# Shaping a minibinder against GvpFL

The target is GvpFL, a gas vesicle protein from Bacteroidota, and the sequence used here may be just one domain of it. Its binding site combines a largely helical surface with a neighbouring patch of strands and loops.

Target sequence: MITNLLYVYCISNNPLMVPSEIVSRGLKSLIFNDFNVLYKLVSESDYTENNFLDIKWLETNSRKHMGVIIAAMEFGAVIPFKFGTIFNSKTSLKKFITDYSDSLVKNFKYIKEKEEYAVKIYCDRKVLLGRMGELSKEIESLDKTIAASSPGKAYLLKSKKTALLEDEMDKICSEYGQKYYNEFSHMSVSSNTANLLMKESSGRTDTMILNATFLVSNRSSDDFIKKANDFANEDIHIGFCVETTGPWPPFNFISIKEK

Starting 80-residue minibinder: MSSKVSVFPFKSEGGSYFLVVIIDDGPDRKVYLVIKFPPHNIKFEIELTKKMIKKMMELYPDDEELQEFLEEALRVLEEQ

The two are predicted to dock like this:
Amino acid sequence: MITNLLYVYCISNNPLMVPSEIVSRGLKSLIFNDFNVLYKLVSESDYTENNFLDIKWLETNSRKHMGVIIAAMEFGAVIPFKFGTIFNSKTSLKKFITDYSDSLVKNFKYIKEKEEYAVKIYCDRKVLLGRMGELSKEIESLDKTIAASSPGKAYLLKSKKTALLEDEMDKICSEYGQKYYNEFSHMSVSSNTANLLMKESSGRTDTMILNATFLVSNRSSDDFIKKANDFANEDIHIGFCVETTGPWPPFNFISIKEK
Amino acid sequence: MSSKVSVFPFKSEGGSYFLVVIIDDGPDRKVYLVIKFPPHNIKFEIELTKKMIKKMMELYPDDEELQEFLEEALRVLEEQ
Repeated sequence: MITNLLYVYCISNNPLMVPSEIVSRGLKSLIFNDFNVLYKLVSESDYTENNFLDIKWLETNSRKHMGVIIAAMEFGAVIPFKFGTIFNSKTSLKKFITDYSDSLVKNFKYIKEKEEYAVKIYCDRKVLLGRMGELSKEIESLDKTIAASSPGKAYLLKSKKTALLEDEMDKICSEYGQKYYNEFSHMSVSSNTANLLMKESSGRTDTMILNATFLVSNRSSDDFIKKANDFANEDIHIGFCVETTGPWPPFNFISIKEK
Repeated sequence: MSSKVSVFPFKSEGGSYFLVVIIDDGPDRKVYLVIKFPPHNIKFEIELTKKMIKKMMELYPDDEELQEFLEEALRVLEEQ
């Protein structure tokens, strides 16, 4: 029944975000205290509890939300808002801007001329298994002992090797995950890890070993992407798949706090 | 004593991952529906109330594993 609520996508400090492309998408701009808030008008019936539990509606509308923010990034740095952020009025939105003004300024300085990249790294454990003799001194040593043993002893040691292999592969994956994270972090202004998705969570058959996000200066972005490609080409032969995506809205590097 | 985080994942037809997350941090217990989009590391979270969890059970009645997980979510929130 309540109409003219403000669904907010992002805040920019660029007044040129009122181009015809924004208007043609049915989006509006509120310029207040040197901030430009990109929003649309919605009614209470557009964003119900039932919609927030409807997976298909959520997927469609959250992808649309992300798409609008990505388009806005073409016109400068933006502070993105979480999906489903709605203000009751322009007055409440202006109050938010006033109350969080210092935080907004700090965040704009932080993200200026920087881009967020996501790096996800997976391990094909079948491929890794075939390379463990080269990658693990413990497995290499056990293989030498097996080769020097009688058939009966070799049989028992092969059973020991099978039991050890999963732990050694986990160790190698952890070591490579840390190496990758350190290399990318060194090229970044800031970095974060997220929880690794288990196979049950990701829907993939390979194992995630890194799930990370990096804030990269525009000056460094070409070098960052080149490093990612170098890792992908170098380590695919031992089973590591390196996925790099971006630039994305800087959700993972924004912290909005009231004064 | 220690924080416990329980996760129930499922994948949509459109390729997004949805997670129901129970956080049992002693005095602070919360349940979230989390939406992830595989190419990036950005998530959206919706805090679930007891009413919303019960409604979700009505929406997905044939998923026995989800039903059991949502019942646990209700038990965690009712202990507050």

All structures and effects described here come from a predictive model rather than experiment, and real binding may differ. Every mutation is in the binder, and each variant is compared with the working design, the best one so far.

## The binder's contact loops

Variant 1 is p.Tyr17Gln. Binder Tyr17 rests against target Ser201 and Ser202, hydrogen bonding to the latter's backbone. Predicted stability is essentially unchanged, and the working design stays. Gln17 hydrogen bonds to the backbone of both serines, perhaps compensating for the lost ring.

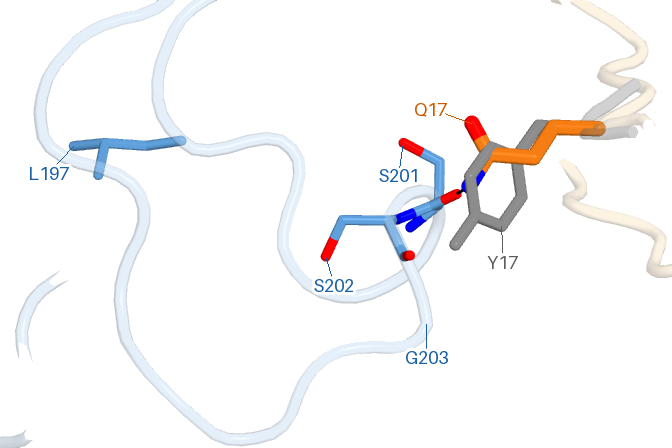
The p.Tyr17Gln site near target Leu197, Ser201, Ser202 and Gly203, with the old side chain gray, the new one orange and target residues blue. The close-ups each come from a single predicted structure, whose polar contacts are dashed; the discussion ignores those that don't recur across predictions.

Variant 2 pairs p.Ser16Glu with p.Leu59Met. Binder Ser16 hydrogen bonds to target Glu59 and Arg63, while the binder's helical Leu59 touches target Leu53. The complex is predicted to be about as stable as before, so neither mutation is kept. Glu16 forms a salt bridge with target Arg63, and Met59 reaches target Leu53 and Asp54, but lost hydrogen bonds may cancel these gains.

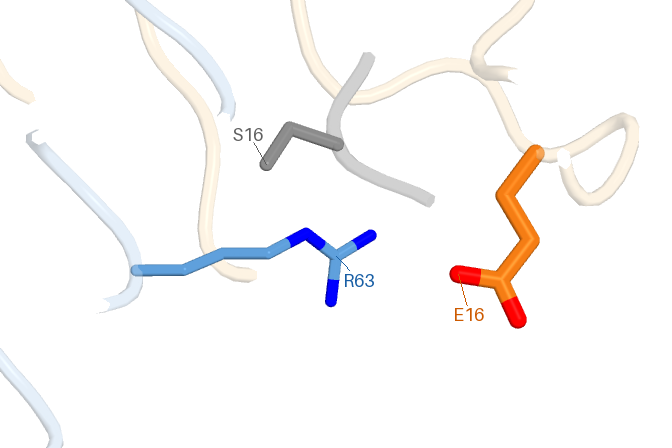
The p.Ser16Glu site beside target Arg63, with the old binder superimposed on the new pose.

Variant 3 is p.His40Ser, at a loop residue that lies against target Met66 and Trp248 and makes a backbone hydrogen bond to target Lys120. This mutation is predicted to stabilize the complex and enters the working design. Ser40 keeps the Trp248 and Lys120 contacts, and binder Phe37 now meets target Met66. The smaller side chain plausibly lets the loop settle closer.

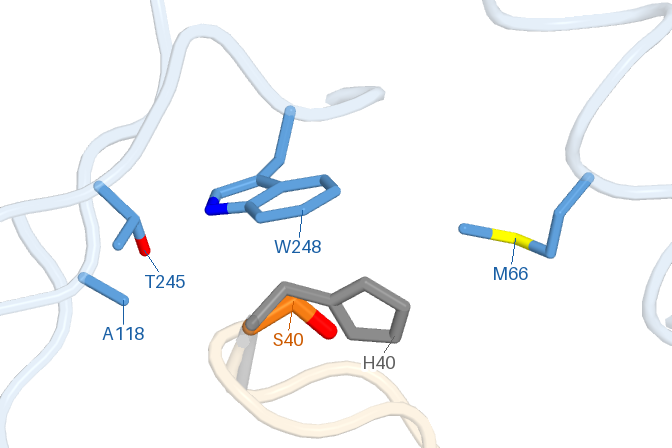
The p.His40Ser site among target Met66, Ala118, Thr245 and Trp248.

Variant 4 combines p.Ser12Thr and p.Phe18Gln. Binder Ser12 hydrogen bonds to target Glu59, and Phe18, on the second strand, covers target Ile55, Leu58 and Glu59. The pair is predicted to stabilize the complex, and both are carried forward. Thr12 only grazes Glu59, Gln18 hydrogen bonds to the backbone of target Ser201, and binder Tyr17 moves onto target Glu59 and Arg63. The benefit may come from this rearrangement, though neither mutation can be credited alone.

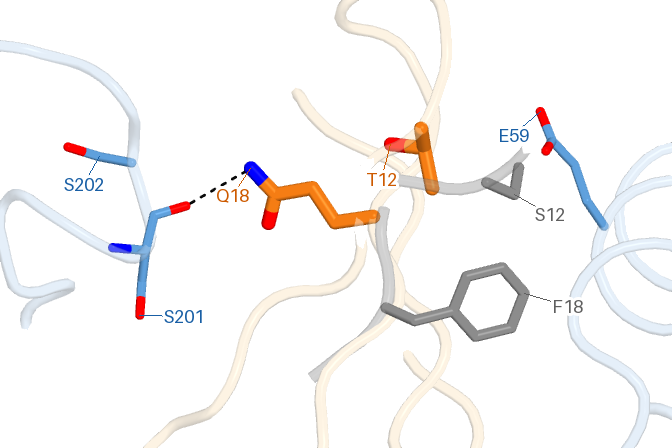
The p.Phe18Gln and p.Ser12Thr sites with target Glu59, Ser201 and Ser202, the old binder superimposed on the new pose.

Variant 5 introduces p.Ser40Asp and p.Asn41Glu. Binder Ser40 touches target Trp248, while Asn41 hydrogen bonds to target Lys120, Asn211, Thr213, Ala212 and Asn252. Together they are predicted to destabilize the complex severely, and are discarded. No reliable binding pose emerges. Glutamate lacks asparagine's side-chain hydrogen bond donor, and adjacent negative charges may be costly to bury.

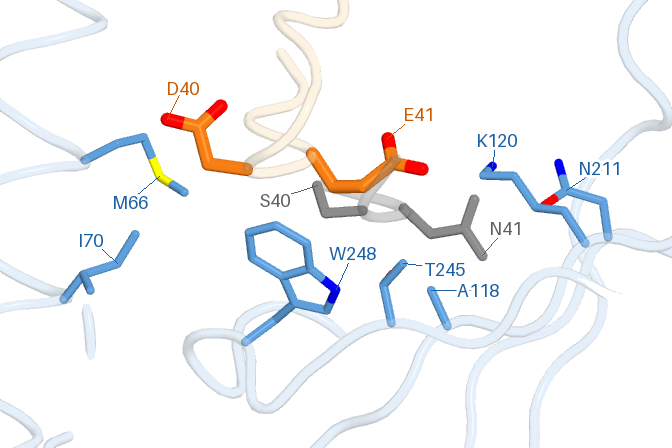
The p.Asn41Glu and p.Ser40Asp sites, overlaid on the earlier pose near target Met66, Lys120, Asn211 and Trp248.

## Strands, helix and surrounding loops

Variant 6 is p.Ile46Arg, on the binder's fourth strand, where isoleucine lightly brushes target Phe52 and Leu58. It is predicted to destabilize the complex and is dropped. Arg46 lies against Phe52, but binder Leu33 loses contact with target Leu58. A long, charged side chain probably suits this hydrophobic patch poorly.

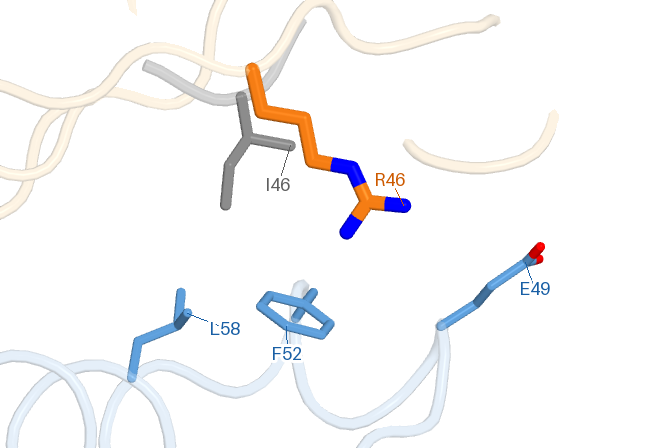
The p.Ile46Arg site beside target Glu49, Phe52 and Leu58.

Variant 7 brings together p.Ser40Lys, p.Lys55Ile and p.Tyr60His. Binder Ser40 contacts target Trp248, and binder Lys55 contacts target Leu53. Binder Tyr60 leans on target Ile55 and hydrogen bonds to the backbone of Leu53 and Ile55. Strong destabilization is predicted, so the working design stands. The model cannot place the binder with confidence. Lysine may crowd position 40, and histidine may fall short of tyrosine's partners, but these effects cannot be separated.

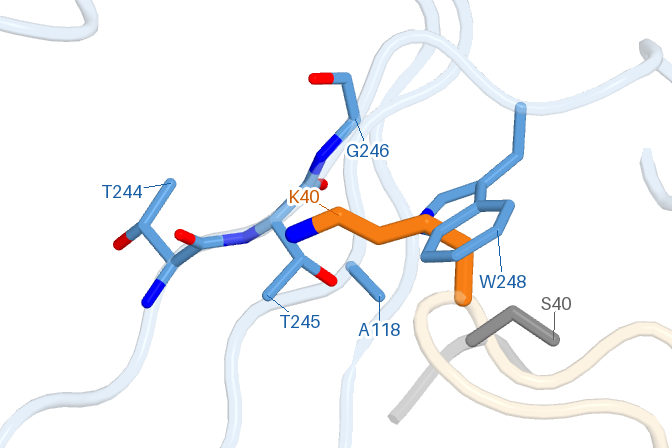
The p.Ser40Lys site, overlaid on the earlier pose near target Ala118, Thr245 and Trp248.

Variant 8 carries p.Pro39Asp and p.Asn41Leu. Binder Pro39 sits against target Thr245 and Trp248, and Asn41 holds the hydrogen bond network described above. The variant is predicted to destabilize the complex greatly and is set aside. Asp39 still touches Trp248 and makes a backbone hydrogen bond to Thr245. Leu41 nestles among target Ala118, Ala194, Asn211, Ala212 and Thr213, but keeps only the backbone bond to Asn252. Unsatisfied polar groups are a likely cost, as is the loss of proline's rigidity.

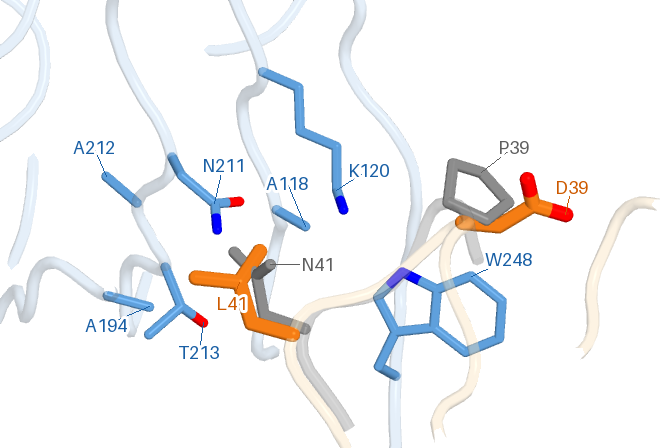
The p.Asn41Leu and p.Pro39Asp sites with target residues including Lys120, Asn211, Thr213 and Trp248.

Variant 9 is p.Asp28Gly, at a loop position with no persistent target contact. The mutation is predicted to destabilize the complex and is not retained. Gly28 makes no lasting contact either, yet hydrogen bonds disappear from binder Ser16 to target Arg63 and from binder Tyr60 to target Leu53. Local contacts do not explain this, although added flexibility might.

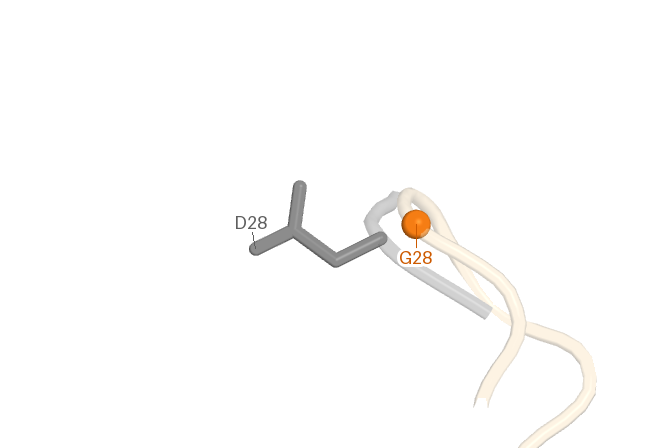
The p.Asp28Gly site, with no target residue near enough to draw.

## The hydrophobic centre

Variant 10 combines p.Leu19Tyr, p.Phe37Tyr and p.Ile42Leu. Binder Leu19 contacts target Ile55 and Leu58; Phe37 covers target Ser62, Arg63 and Met66; and Ile42 fits against target Met66, Trp248, Pro249 and Phe251. A large loss of stability is predicted, and none is kept. The binder's position becomes uncertain. Added bulk, new hydroxyls or altered branching could each upset a close fit.

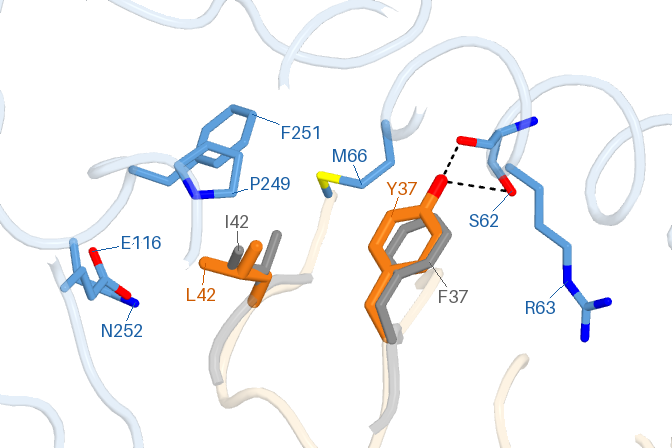
The p.Ile42Leu and p.Phe37Tyr sites with target residues including Ser62, Arg63, Met66 and Phe251.

Variant 11 pairs the reversion p.Gln18Phe with p.Phe37Leu. Binder Gln18 hydrogen bonds to the backbone of target Ser201, and Phe37 lies over target Ser62, Arg63 and Met66. The pair is predicted to destabilize the complex sharply and is rejected. Leu37 touches the same residues, Phe18 returns to target Ile55, Leu58 and Glu59, and binder Tyr17 leaves Glu59 and Arg63. Undoing the earlier rearrangement may contribute, and leucine may fill the space less well than a ring.

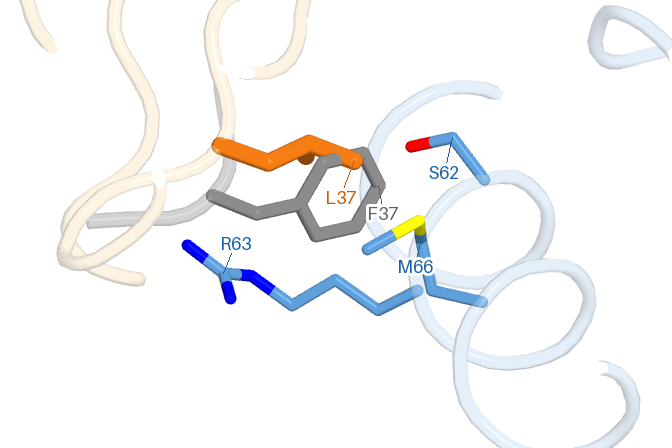
The p.Phe37Leu site against target Ser62, Arg63 and Met66.

Variant 12 contains p.Phe37Asp, p.Phe44Glu and p.Ile46Tyr. Binder Phe37 again covers target Ser62, Arg63 and Met66; Phe44 contacts target His65, Met66, Lys82, Phe83 and Phe251; and Ile46 skims target Phe52 and Leu58. The complex is predicted to be far less stable, so the working design is unchanged. No dependable pose is found. Replacing central aromatic rings with carboxylates probably removes hydrophobic packing and makes burial unfavorable.

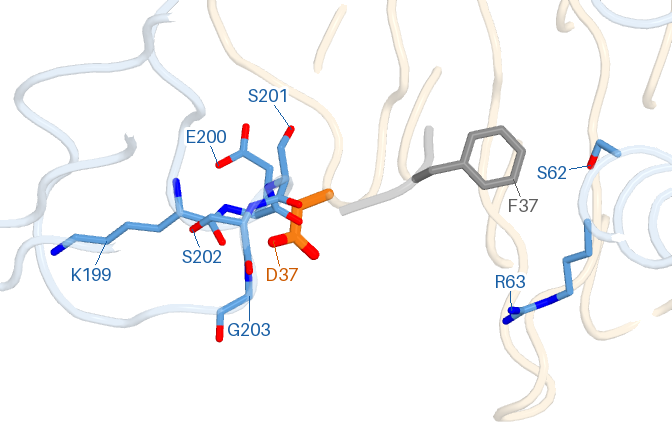
The p.Phe37Asp site, overlaid on the earlier pose near target Ser62, Arg63 and Lys199 through Gly203.

## Along the target's helical surface

Variant 13 comprises p.Tyr17Pro, p.Ile35Val and p.Lys50Pro. Binder Tyr17 lies against target Glu59 and Arg63, hydrogen bonding to Ser62 and the Glu59 backbone. Binder Ile35, on the third strand, touches target Ser62 and Phe83, while Lys50, in the helix, has no lasting contact. These mutations are predicted to stabilize the complex, and all join the working design. Pro17 stays against Glu59 and Arg63, Val35 meets target Leu58, and Pro50 remains clear of the target. Binder Glu13 gains a salt bridge to target Lys56 and a backbone hydrogen bond to Glu59. Proline may hold this loop in a favorable shape, though its contribution is not isolated.

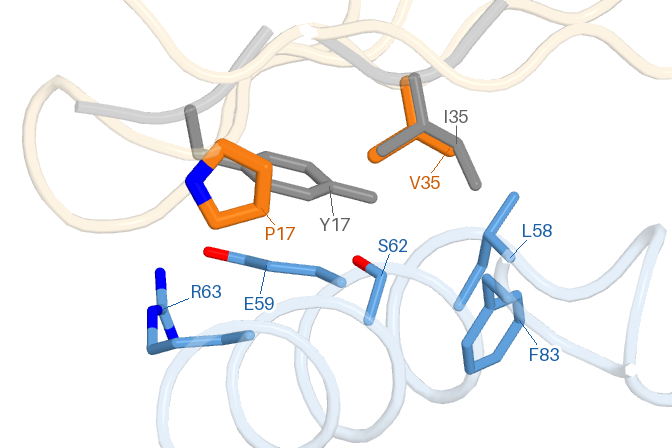
The p.Tyr17Pro and p.Ile35Val sites with target Leu58, Glu59, Ser62, Arg63 and Phe83.

Variant 14 introduces p.Glu13Gln, p.Lys36Glu and p.Lys55Arg. Binder Glu13 has its salt bridge to target Lys56 and backbone hydrogen bonds to target Glu59 and Arg63. Binder Lys36 hardly reaches target Leu197, and Lys55 rests on target Asn50 and Leu53. Predicted stability scarcely moves, and the mutations are not adopted. Gln13 keeps only the backbone bonds, Glu36 remains marginal, and Arg55 adds a hydrogen bond to Asn50. The salt bridge may be dispensable, or its loss may be offset.

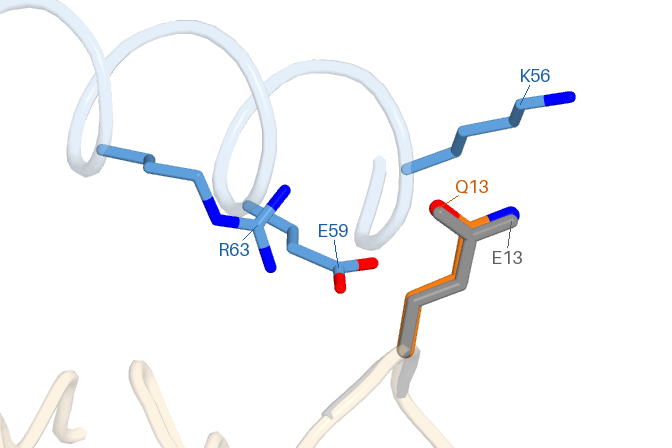
The p.Glu13Gln site beside target Lys56, Glu59 and Arg63.

Variant 15 is p.Phe10Tyr, at a loop residue resting on target Ile55. The added hydroxyl is predicted to destabilize the complex, so phenylalanine stays. Tyr10 still touches Ile55, and binder Met56, Leu59 and Tyr60 gain contacts around target Asp54 and Ile55. However, binder Glu13 loses its salt bridge and binder Leu33 leaves target Leu53, suggesting a subtly poorer fit overall.

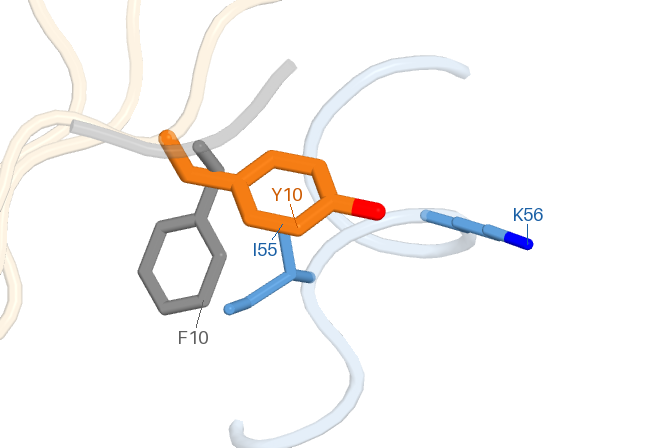
The p.Phe10Tyr site beside target Ile55 and Lys56.

## The whole interface

The best design is variant 13, which accumulates p.Ser12Thr, p.Tyr17Pro, p.Phe18Gln, p.Ile35Val, p.His40Ser and p.Lys50Pro. It is predicted to form a much more stable complex than the starting binder, with a confidently modelled interface.

Final sequence: MSSKVSVFPFKTEGGSPQLVVIIDDGPDRKVYLVVKFPPSNIKFEIELTPKMIKKMMELYPDDEELQEFLEEALRVLEEQ

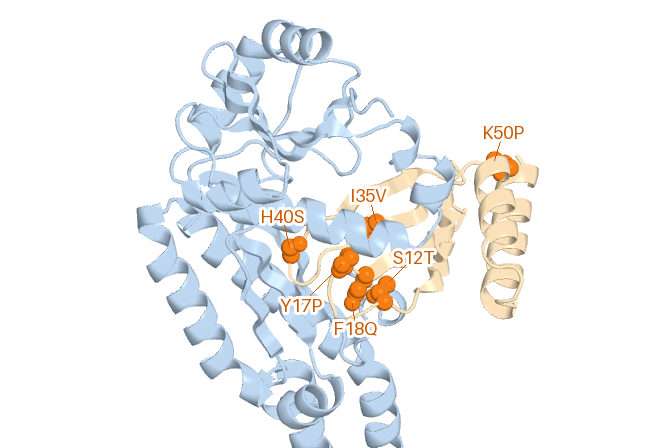
The final complex, with the target pale blue, the binder pale orange and side chains that differ from the start shown as orange spheres.

The predictions favor a hydrophobic centre, with binder Phe37, Ile42 and Phe44 around target Met66 and Phe251. Nonpolar binder residues Phe10, Leu19, Leu33, Val35 and Ile46 cover target Phe52, Leu53, Ile55 and Leu58, while the binder's helix and Tyr60 add contacts at Leu53 and Ile55.

Beside target Trp248, the preferred binder loop has proline at 39, a small neutral residue at 40, and asparagine at 41 to satisfy the neighbouring polar pocket. Along target Glu59 and Arg63, it helps to have a loop offering backbone hydrogen bonds, here accompanied by Thr12, Pro17 and Gln18.

The predictions argue against arginine at binder position 46, tyrosine at 10 and glycine at 28. They also discourage charges at 37, 39 to 41 and 44, and a nonpolar replacement for Asn41, although that evidence comes only from combined mutations.